The starting design was a nanobody of 119 residues, set against a phage ABA sandwich domain-containing protein from Pseudomonadota. All the structures and binding effects here were computed predictions, and none was measured.

Target sequence: MTTDRELLELAAKAAGIEINYARQRERDESVYQGIGLWTNTQTTWNPLTDDGDALRLAVTMNADITIGKSVKVVLFSPILKEEDSICGKWVVQGRNDASAVRECIVRAAASIGEDMP

Starting nanobody: QVQLVESGGGLVQAGGSLRLSCAASGYTDSINWMGWYRQAPGKERELVAGIYIILGGTYYADSVKGRFTISRDNAKNTVYLQMNSLKPEDTAVYYCAALSASEDKKLYWGQGTQVTVSS

Backbone model:
């Protein structure tokens, strides 16, 4: 079972986003815990819940997004392959609202991150 | 449609440094990733370092982490690879590559620049 935190970390890995681990630790040791990733001392990154973060992730990774009854996302990243279609893919079945689109983008990116060394 | 020109290669002693440059021209507005690959004789081409243009995220192969730094000139379509603490095993032809977000979603390649690290 992949948690939202794990998905965000894999998606950040795919996009080369640097995590501020000191700030993560401070939050994780407090009584109030969120799942967004601290990318500096003042802001978090969470494309699962933030439309802007999701859109920037999709644009950065050359997404093709199809929205019908389901959502399909194909991302293109040169990290895994040299010459052909270099992609991560995901489908969110039977949903097509904004949260489904954000989830699909993140899971496609996370699939790339999971395959990276 | 996109042309990439590398420069900065050469011969250097082990422990030395070189800075590679790659200038992109043509239809560059759709480029959203640039990177450096290398190929040593008898070896497969490998990704060394890359940068995502929009978010600024970077990637480094494990063999170069801490020694190489990729950067970009915001005012130009130019990326740099600063190579420090060079080793003989870094000897290779270094290729610049760019990913275009065009309909083809393909990599464009430079012609390469030789880096030779003597012991």
């Amino acid at each position: 079972m992949t948690t939202d935190r794990e998905l965000l970390e894999l998606a950040a890995k795919a996009a080369g986003i640097e995590i501020n681990y000191a700030r993560q630790r401070e939050r994780d040791e407090s009584v109030y815990q969120g799942i967004g990733l601290w990318t500096n001392t003042q802001t978090t990154w969470n494309p699962l819940t933030d439309d802007g973060d999701a859109l920037r992730l999709a644009v950065t990774m050359n997404a093709d997004i199809t929205i019908g009854k389901s959502v399909k996302v194909v991302l293109f990243s040169p990290i895994l392959k040299e010459e052909d279609s270099i992609c991560g893919k995901w489908v969110v079945q039977g949903r097509n609202d904004a949260s489904a689109v954000r989830e699909c983008i993140v899971r496609a990116a996370a699939s790339i991150g999971e395959d990276m060394p | 449609q996109v042309q990439l020109v590398e420069s900065g290669g050469g011969l250097v002693q082990a422990g030395g440094s070189l800075r590679l440059s790659c200038a992109a021209s043509g239809y560059t507005d759709s480029i959203n990733w640039m990177g450096w690959y290398r190929q040593a004789p008898g070896k497969e081409r490998e990704l060394v370092a890359g940068i995502y243009i929009i978010l600024g995220g970077t990637y480094y192969a494990d063999s170069v982490k801490g020694r190489f730094t990729i950067s970009r000139d915001n005012a130009k379509n130019t990326v740099y690879l600063q190579m420090n603490s060079l080793k003989p095993e870094d000897t290779a032809v270094y290729y610049c590559a760019a990913l275009s977000a065009s309909e083809d979603k393909k990599l464009y390649w430079g012609q390469g620049t030789q880096v030779t690290v003597s012991s």

Numbering runs sequentially along each chain, without an antibody scheme. The binder's CDR2 lay against the target's helices, with Y52 on A15, I54 on V59, and L55 on R56 and T60, while binder T58 made a backbone hydrogen bond with target G16. Binder W33, L47, Y59 and L99 gathered around P78 and I79 in a target loop. On the polar side, binder N32 hydrogen-bonded to target N62, and binder K105 formed a salt bridge with target D64. Each candidate was built on the best design so far, which I'll call the baseline.

After N32Y in CDR1 and Y52S in CDR2, the first candidate was predicted to bind far more loosely. N32 had hydrogen-bonded to target N62 and the V59 backbone. Y52 had covered target A15 and I79 and hydrogen-bonded to S77 and the A14 backbone. The candidate had no reliable pose, so either the added bulk at 32 or the lost ring at 52 could have been responsible.

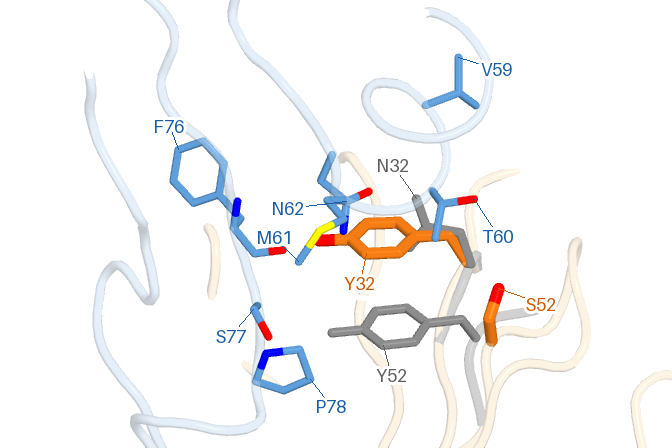
Y52S and N32Y laid onto the earlier pose near target V59, N62 and S77, with old side chains gray, new ones orange and target residues blue. Throughout, dashed lines are the polar contacts of just the one model drawn; the description keeps to bonds found in a majority of the models.

Against the baseline, Y52F with I54L, both in CDR2, won on predicted binding and was carried forward. Without the hydroxyl, F52 gave up the tyrosine's hydrogen bonds and packed against target A15, T60 and M61, a largely nonpolar surface suited to a plain ring. L54 kept the contact with target V59 and added R56. The credit could not be divided between the edits.

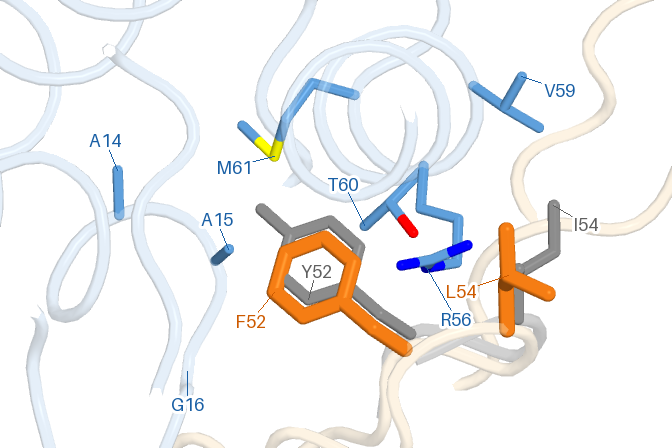
Y52F and I54L beside target A15, R56, V59, T60 and M61.

Predicted affinity improved with L55I in CDR2 and L107M in CDR3, and both joined the baseline. L55 had rested on target I17, R56 and T60, and I55 held on to I17 and T60. L107 had only grazed target P78, and M107 lightly brushed P78 and E82. Both swaps preserved hydrophobic character, and the contacts offered no clear reason for the gain.

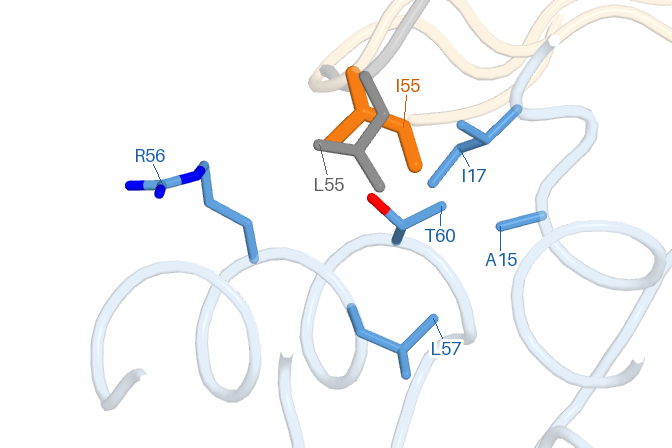
L55I among target I17, R56 and T60.

With I55N and G57L in CDR2, the binder was expected to bind much more weakly. I55 had packed on target I17 and T60, while G57 sat just within reach of A15, G16 and I17. No dependable pose emerged. A polar amide may have suited the nonpolar spot poorly, or leucine may have found no room where glycine had been.

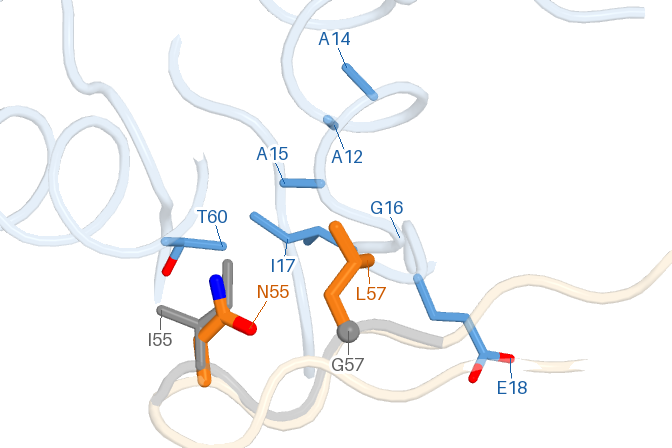
I55N and G57L laid onto the earlier pose near target A15, G16, I17 and T60.

F52N, on its own, lost heavily to the baseline on predicted binding. By this point F52 bridged target A15, T60 and M61 in the helices and P78 and I79 in the loop. The asparagine candidate could not be placed with confidence, probably because a small polar group could not fill that broad, greasy site.

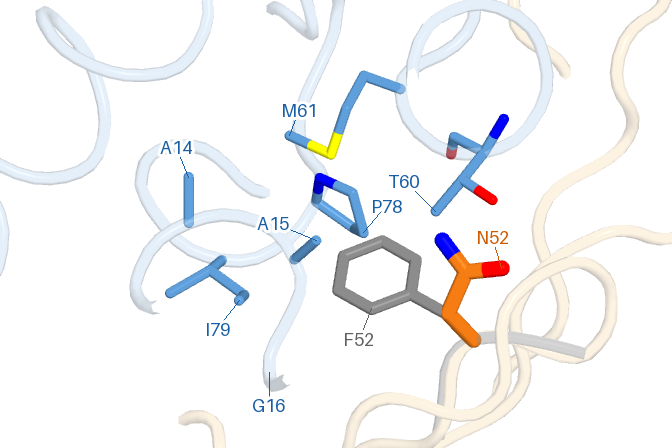
F52N laid onto the earlier pose among target A15, T60, M61, P78 and I79.

For L99W in CDR3, the predicted affinity rose, and the edit was kept. Leucine had packed only on target P78, whereas tryptophan also reached N62 and F76. The wide indole plausibly covered surface that leucine had left open. Elsewhere, binder N32 gained a hydrogen bond to the target's T60 backbone, and binder K105 came up against target D84.

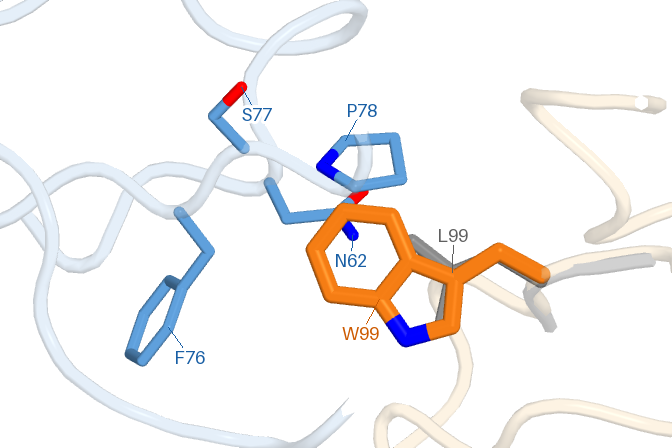
L99W beside target N62, F76 and P78.

After I55V in CDR2 and A101I in CDR3, modelled binding was far weaker. I55 had been packing on target I17 and T60, and A101 had just skimmed N62. There was no trustworthy pose to inspect. Valine could have fallen short of its partners, or isoleucine could have crowded N62, but neither edit was tried alone.

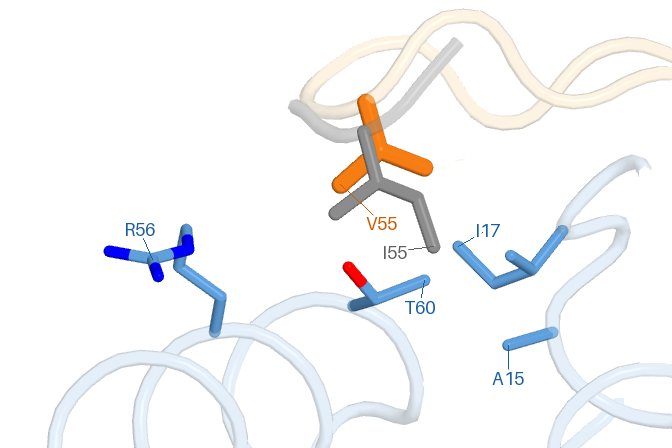
I55V near target A15, I17, R56 and T60.

Set against the baseline, L54V with Y59I, both in CDR2, was a large predicted loss. L54 had packed on target R56 and V59, and the shorter valine only grazed them and T60. I59 kept target I79 and picked up G16, but lost the tyrosine's contact with M116. Binder F52 also came off I79, and the salt bridge from framework R45 to target E82 disappeared. Shrinking both side chains seemed to loosen the wider interface.

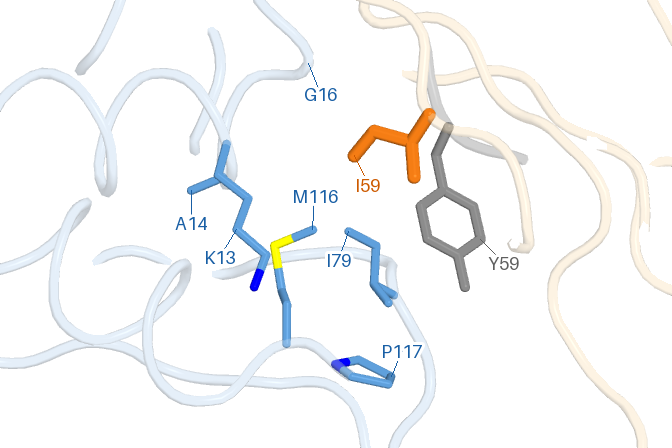
Y59I near target G16, I79 and M116.

The affinity prediction for W99F was a decline. Phenylalanine still packed on target N62 and P78 but no longer reached F76. The binder also lost R45's salt bridge to target E82, although framework Y37 gained a hydrogen bond to the P78 backbone. Taken with the earlier leucine, this suggested that position 99 rewarded the size of tryptophan, and that an aromatic ring alone was not enough.

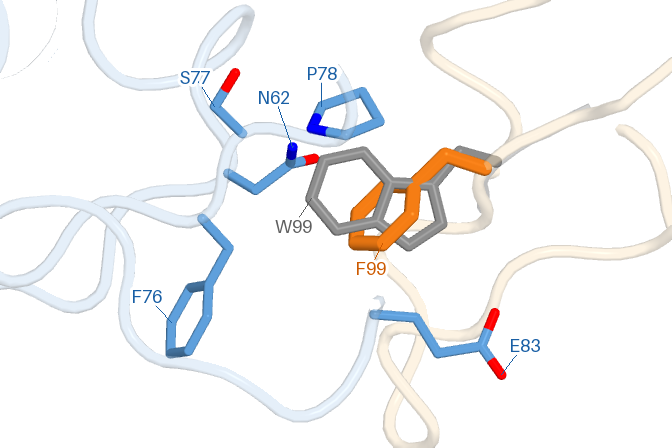
W99F beside target N62, F76 and P78.

With N32F in CDR1, the binder was predicted to hold more loosely. Asparagine had hydrogen-bonded to target N62 and the T60 backbone, while phenylalanine could only lean on N62. The pose shifted, taking binder W33 off target I79 and onto F76 and breaking R45's bridge to E82. A small polar side chain apparently fitted this spot better than a ring.

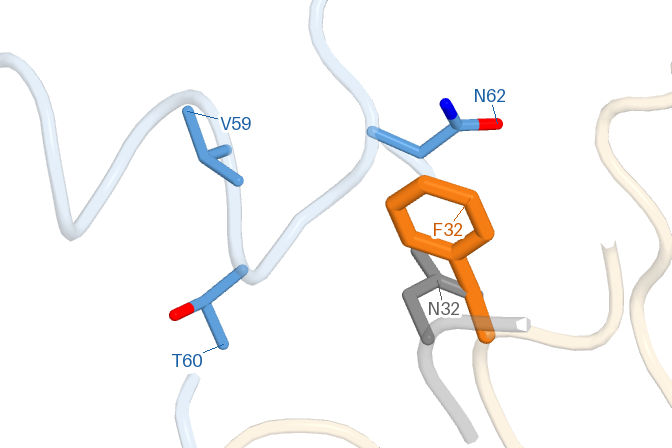
N32F near target V59, T60 and N62.

Compared with the baseline, F52L lost by a wide margin on predicted binding. The ring's packing on target A15, T60, M61, P78 and I79 gave way to a candidate with no credible pose. Since leucine is hydrophobic too, the site probably needed the breadth and flatness of an aromatic ring.

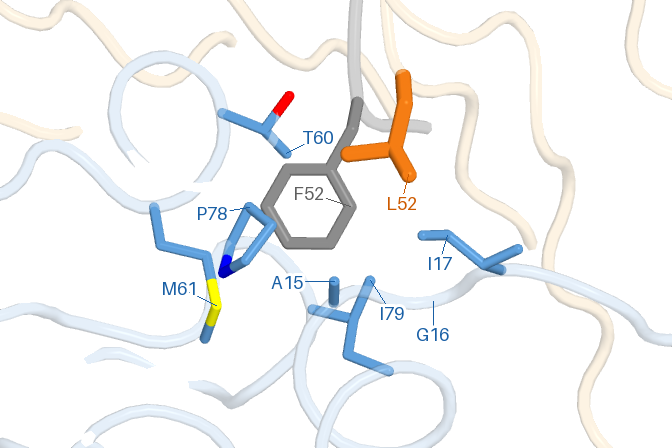
F52L laid onto the earlier pose among target A15, T60, M61, P78 and I79.

Computed affinity went up with K105R and K106R in CDR3, and both were carried forward. K105 had packed on target N62, F76 and D84 and paired with D64. R105 kept all of that, added a salt bridge to D84, and hydrogen-bonded to both the side chain and backbone of N62. Arginine's guanidinium group can serve several acceptors at once, which suited this acidic patch. Binder W99 meanwhile traded target N62 and F76 for E82 and E83. Position 106 had no steady contact before or after, so R105 was the likelier contributor, though it was not isolated.

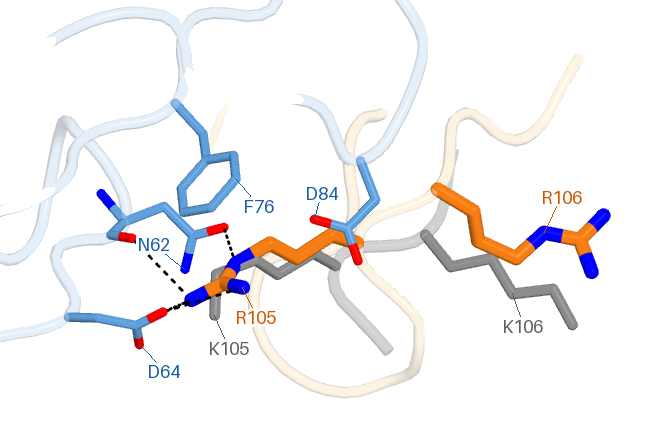
K105R and K106R, shown with target N62, D64, F76 and D84.

After Y59I in CDR2 and R105M in CDR3, the binder was expected to bind far less tightly. Methionine still packed on target N62 and F76, but arginine's hydrogen bonds and salt bridges were gone. I59 touched target G16 as well as I79 and M116, while binder W33 and F52 both lost I79. Removing the charge probably hurt, though the edit at 59 may have shared the blame.

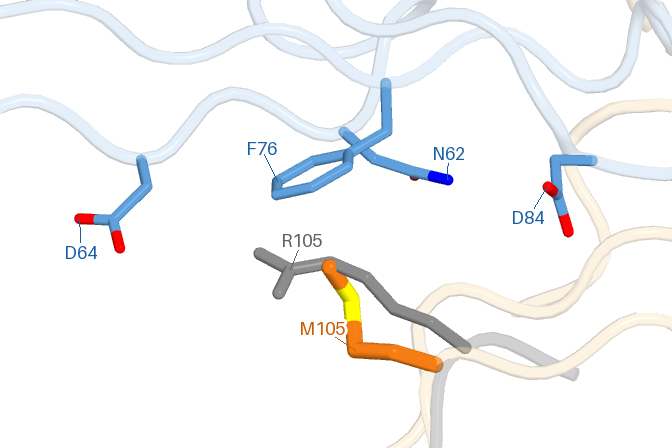
R105M among target N62, D64, F76 and D84.

Against the baseline, L54D in CDR2 with D104N in CDR3 lost badly on predicted binding. L54 had packed on target R56 and V59. Aspartate only brushed V59 and made no salt bridge with R56, and neighboring binder I55 lost target A15 and R56. Position 104 just skimmed target D84 either way, so the lost nonpolar packing at 54 was the more plausible cause.

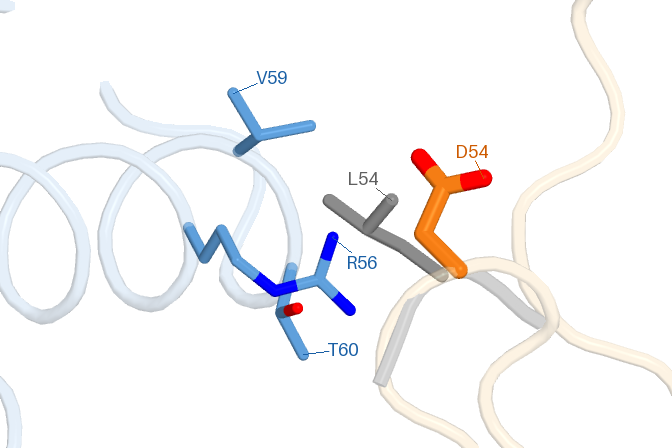
L54D near target R56, V59 and T60.

Predicted affinity was about unchanged by F52Y, and the baseline kept phenylalanine. The restored tyrosine packed on target A15 and T60 but not on M61, P78 or I79, and binder A101 picked up target N62. Those thinner contacts did not explain the tie. Still, it fitted the idea that the ring mattered more than the hydroxyl, and hinted that I54L had helped in the earlier paired gain.

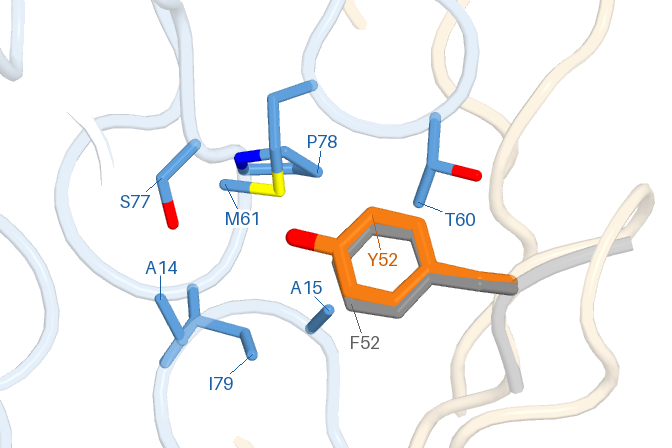
F52Y among target A15, T60, M61, P78 and I79.

With Y59I alone, modelled binding weakened. Isoleucine kept the tyrosine's partners, target I79 and M116, and added G16. However, binder F52 lost I79 and R45 lost its bridge to E82, as in both earlier candidates carrying this edit. Tyrosine may therefore have helped seat the binder against the target loop. The drop was smaller than in those pairs, suggesting that L54V and R105M had costs of their own.

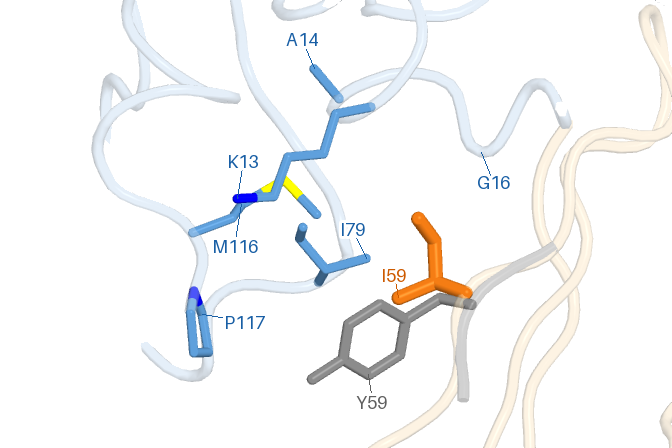
Y59I beside target G16, I79 and M116.

I55M in CDR2 with R105N in CDR3 trailed the baseline on predicted binding. M55 kept target I17, R56 and T60 and exchanged A15 for L57. N105 retained a hydrogen bond to target N62 and packing on F76, but could not form salt bridges with D64 and D84. The lost charge was the more obvious suspect, although methionine's own effect remained unknown.

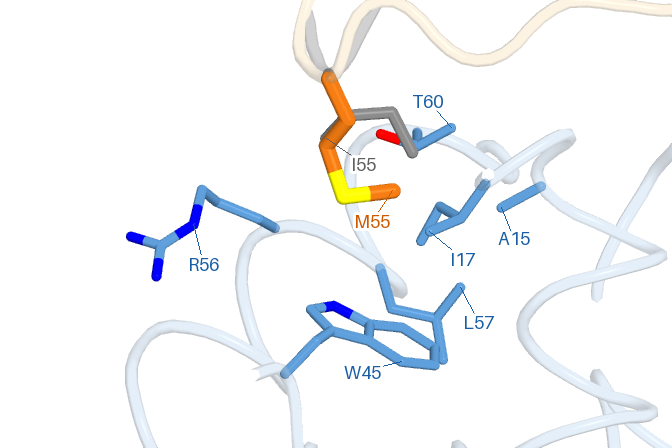
I55M among target A15, I17, R56, L57 and T60.

The affinity prediction for R105D was a steep decline. Where arginine had engaged target N62, D64, F76 and D84, aspartate made no lasting contact. Binder N32 also lost its hydrogen bond to the target's T60 backbone, and R45 its bridge to E82. A short, negative side chain facing the target's aspartates was probably repelled, consistent with a preference for a long, positive one.

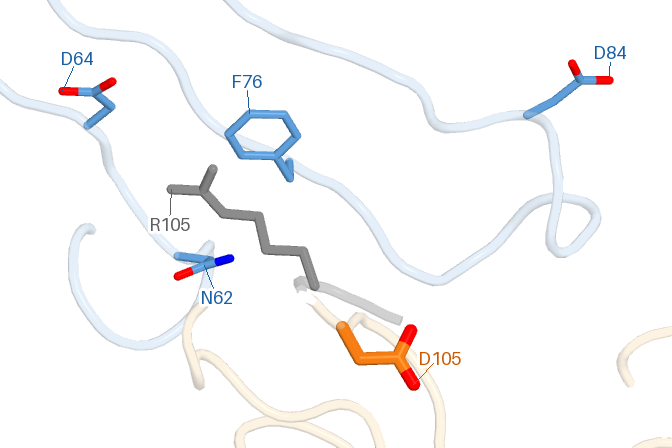
R105D near target N62, D64, F76 and D84.

The best design overall was the one that came out of the K105R and K106R candidate, carrying Y52F, I54L, L55I, L99W, K105R, K106R and L107M. It was predicted to bind far better than the start, with a confidently modelled interface.

Final nanobody: QVQLVESGGGLVQAGGSLRLSCAASGYTDSINWMGWYRQAPGKERELVAGIFILIGGTYYADSVKGRFTISRDNAKNTVYLQMNSLKPEDTAVYYCAAWSASEDRRMYWGQGTQVTVSS

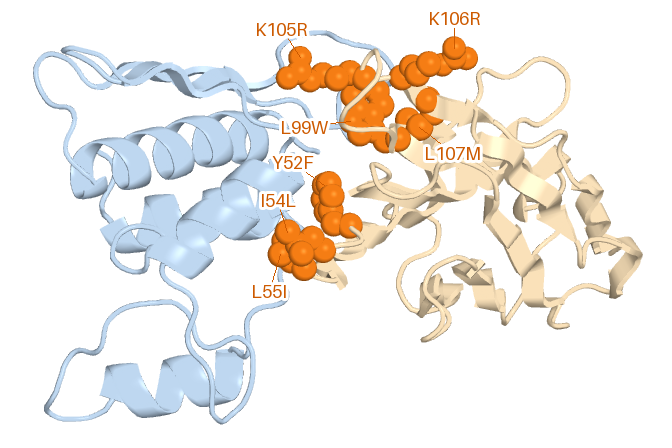
The whole final complex, with the target pale blue, the binder pale orange and the side chains that differ from the start as orange spheres.

For this target, the predictions favored an aromatic ring at binder position 52, either phenylalanine or tyrosine, over target A15 and T60. Beside it they favored nonpolar side chains, with leucine at 54 against target R56 and V59 and isoleucine at 55 against I17 and T60, though those positions were only tested in paired edits. The target's P78 and I79 loop was best covered by tryptophan at 99 and tyrosine at 59, supported by the unedited W33 and L47. The polar side called for asparagine at 32, near the target's T60 backbone, and arginine at 105, reaching N62, D64 and D84. The salt bridge from binder R45 to target E82 vanished in several weaker candidates and looked worth preserving.

The predictions argued against non-aromatic residues at 52, smaller side chains at 59 or 99, a bulky ring at 32, and above all a negative charge at 105. On the less certain evidence of paired edits, they also disfavored short or polar residues at 54 and 55, added bulk at 57 or 101, and a neutral residue at 105.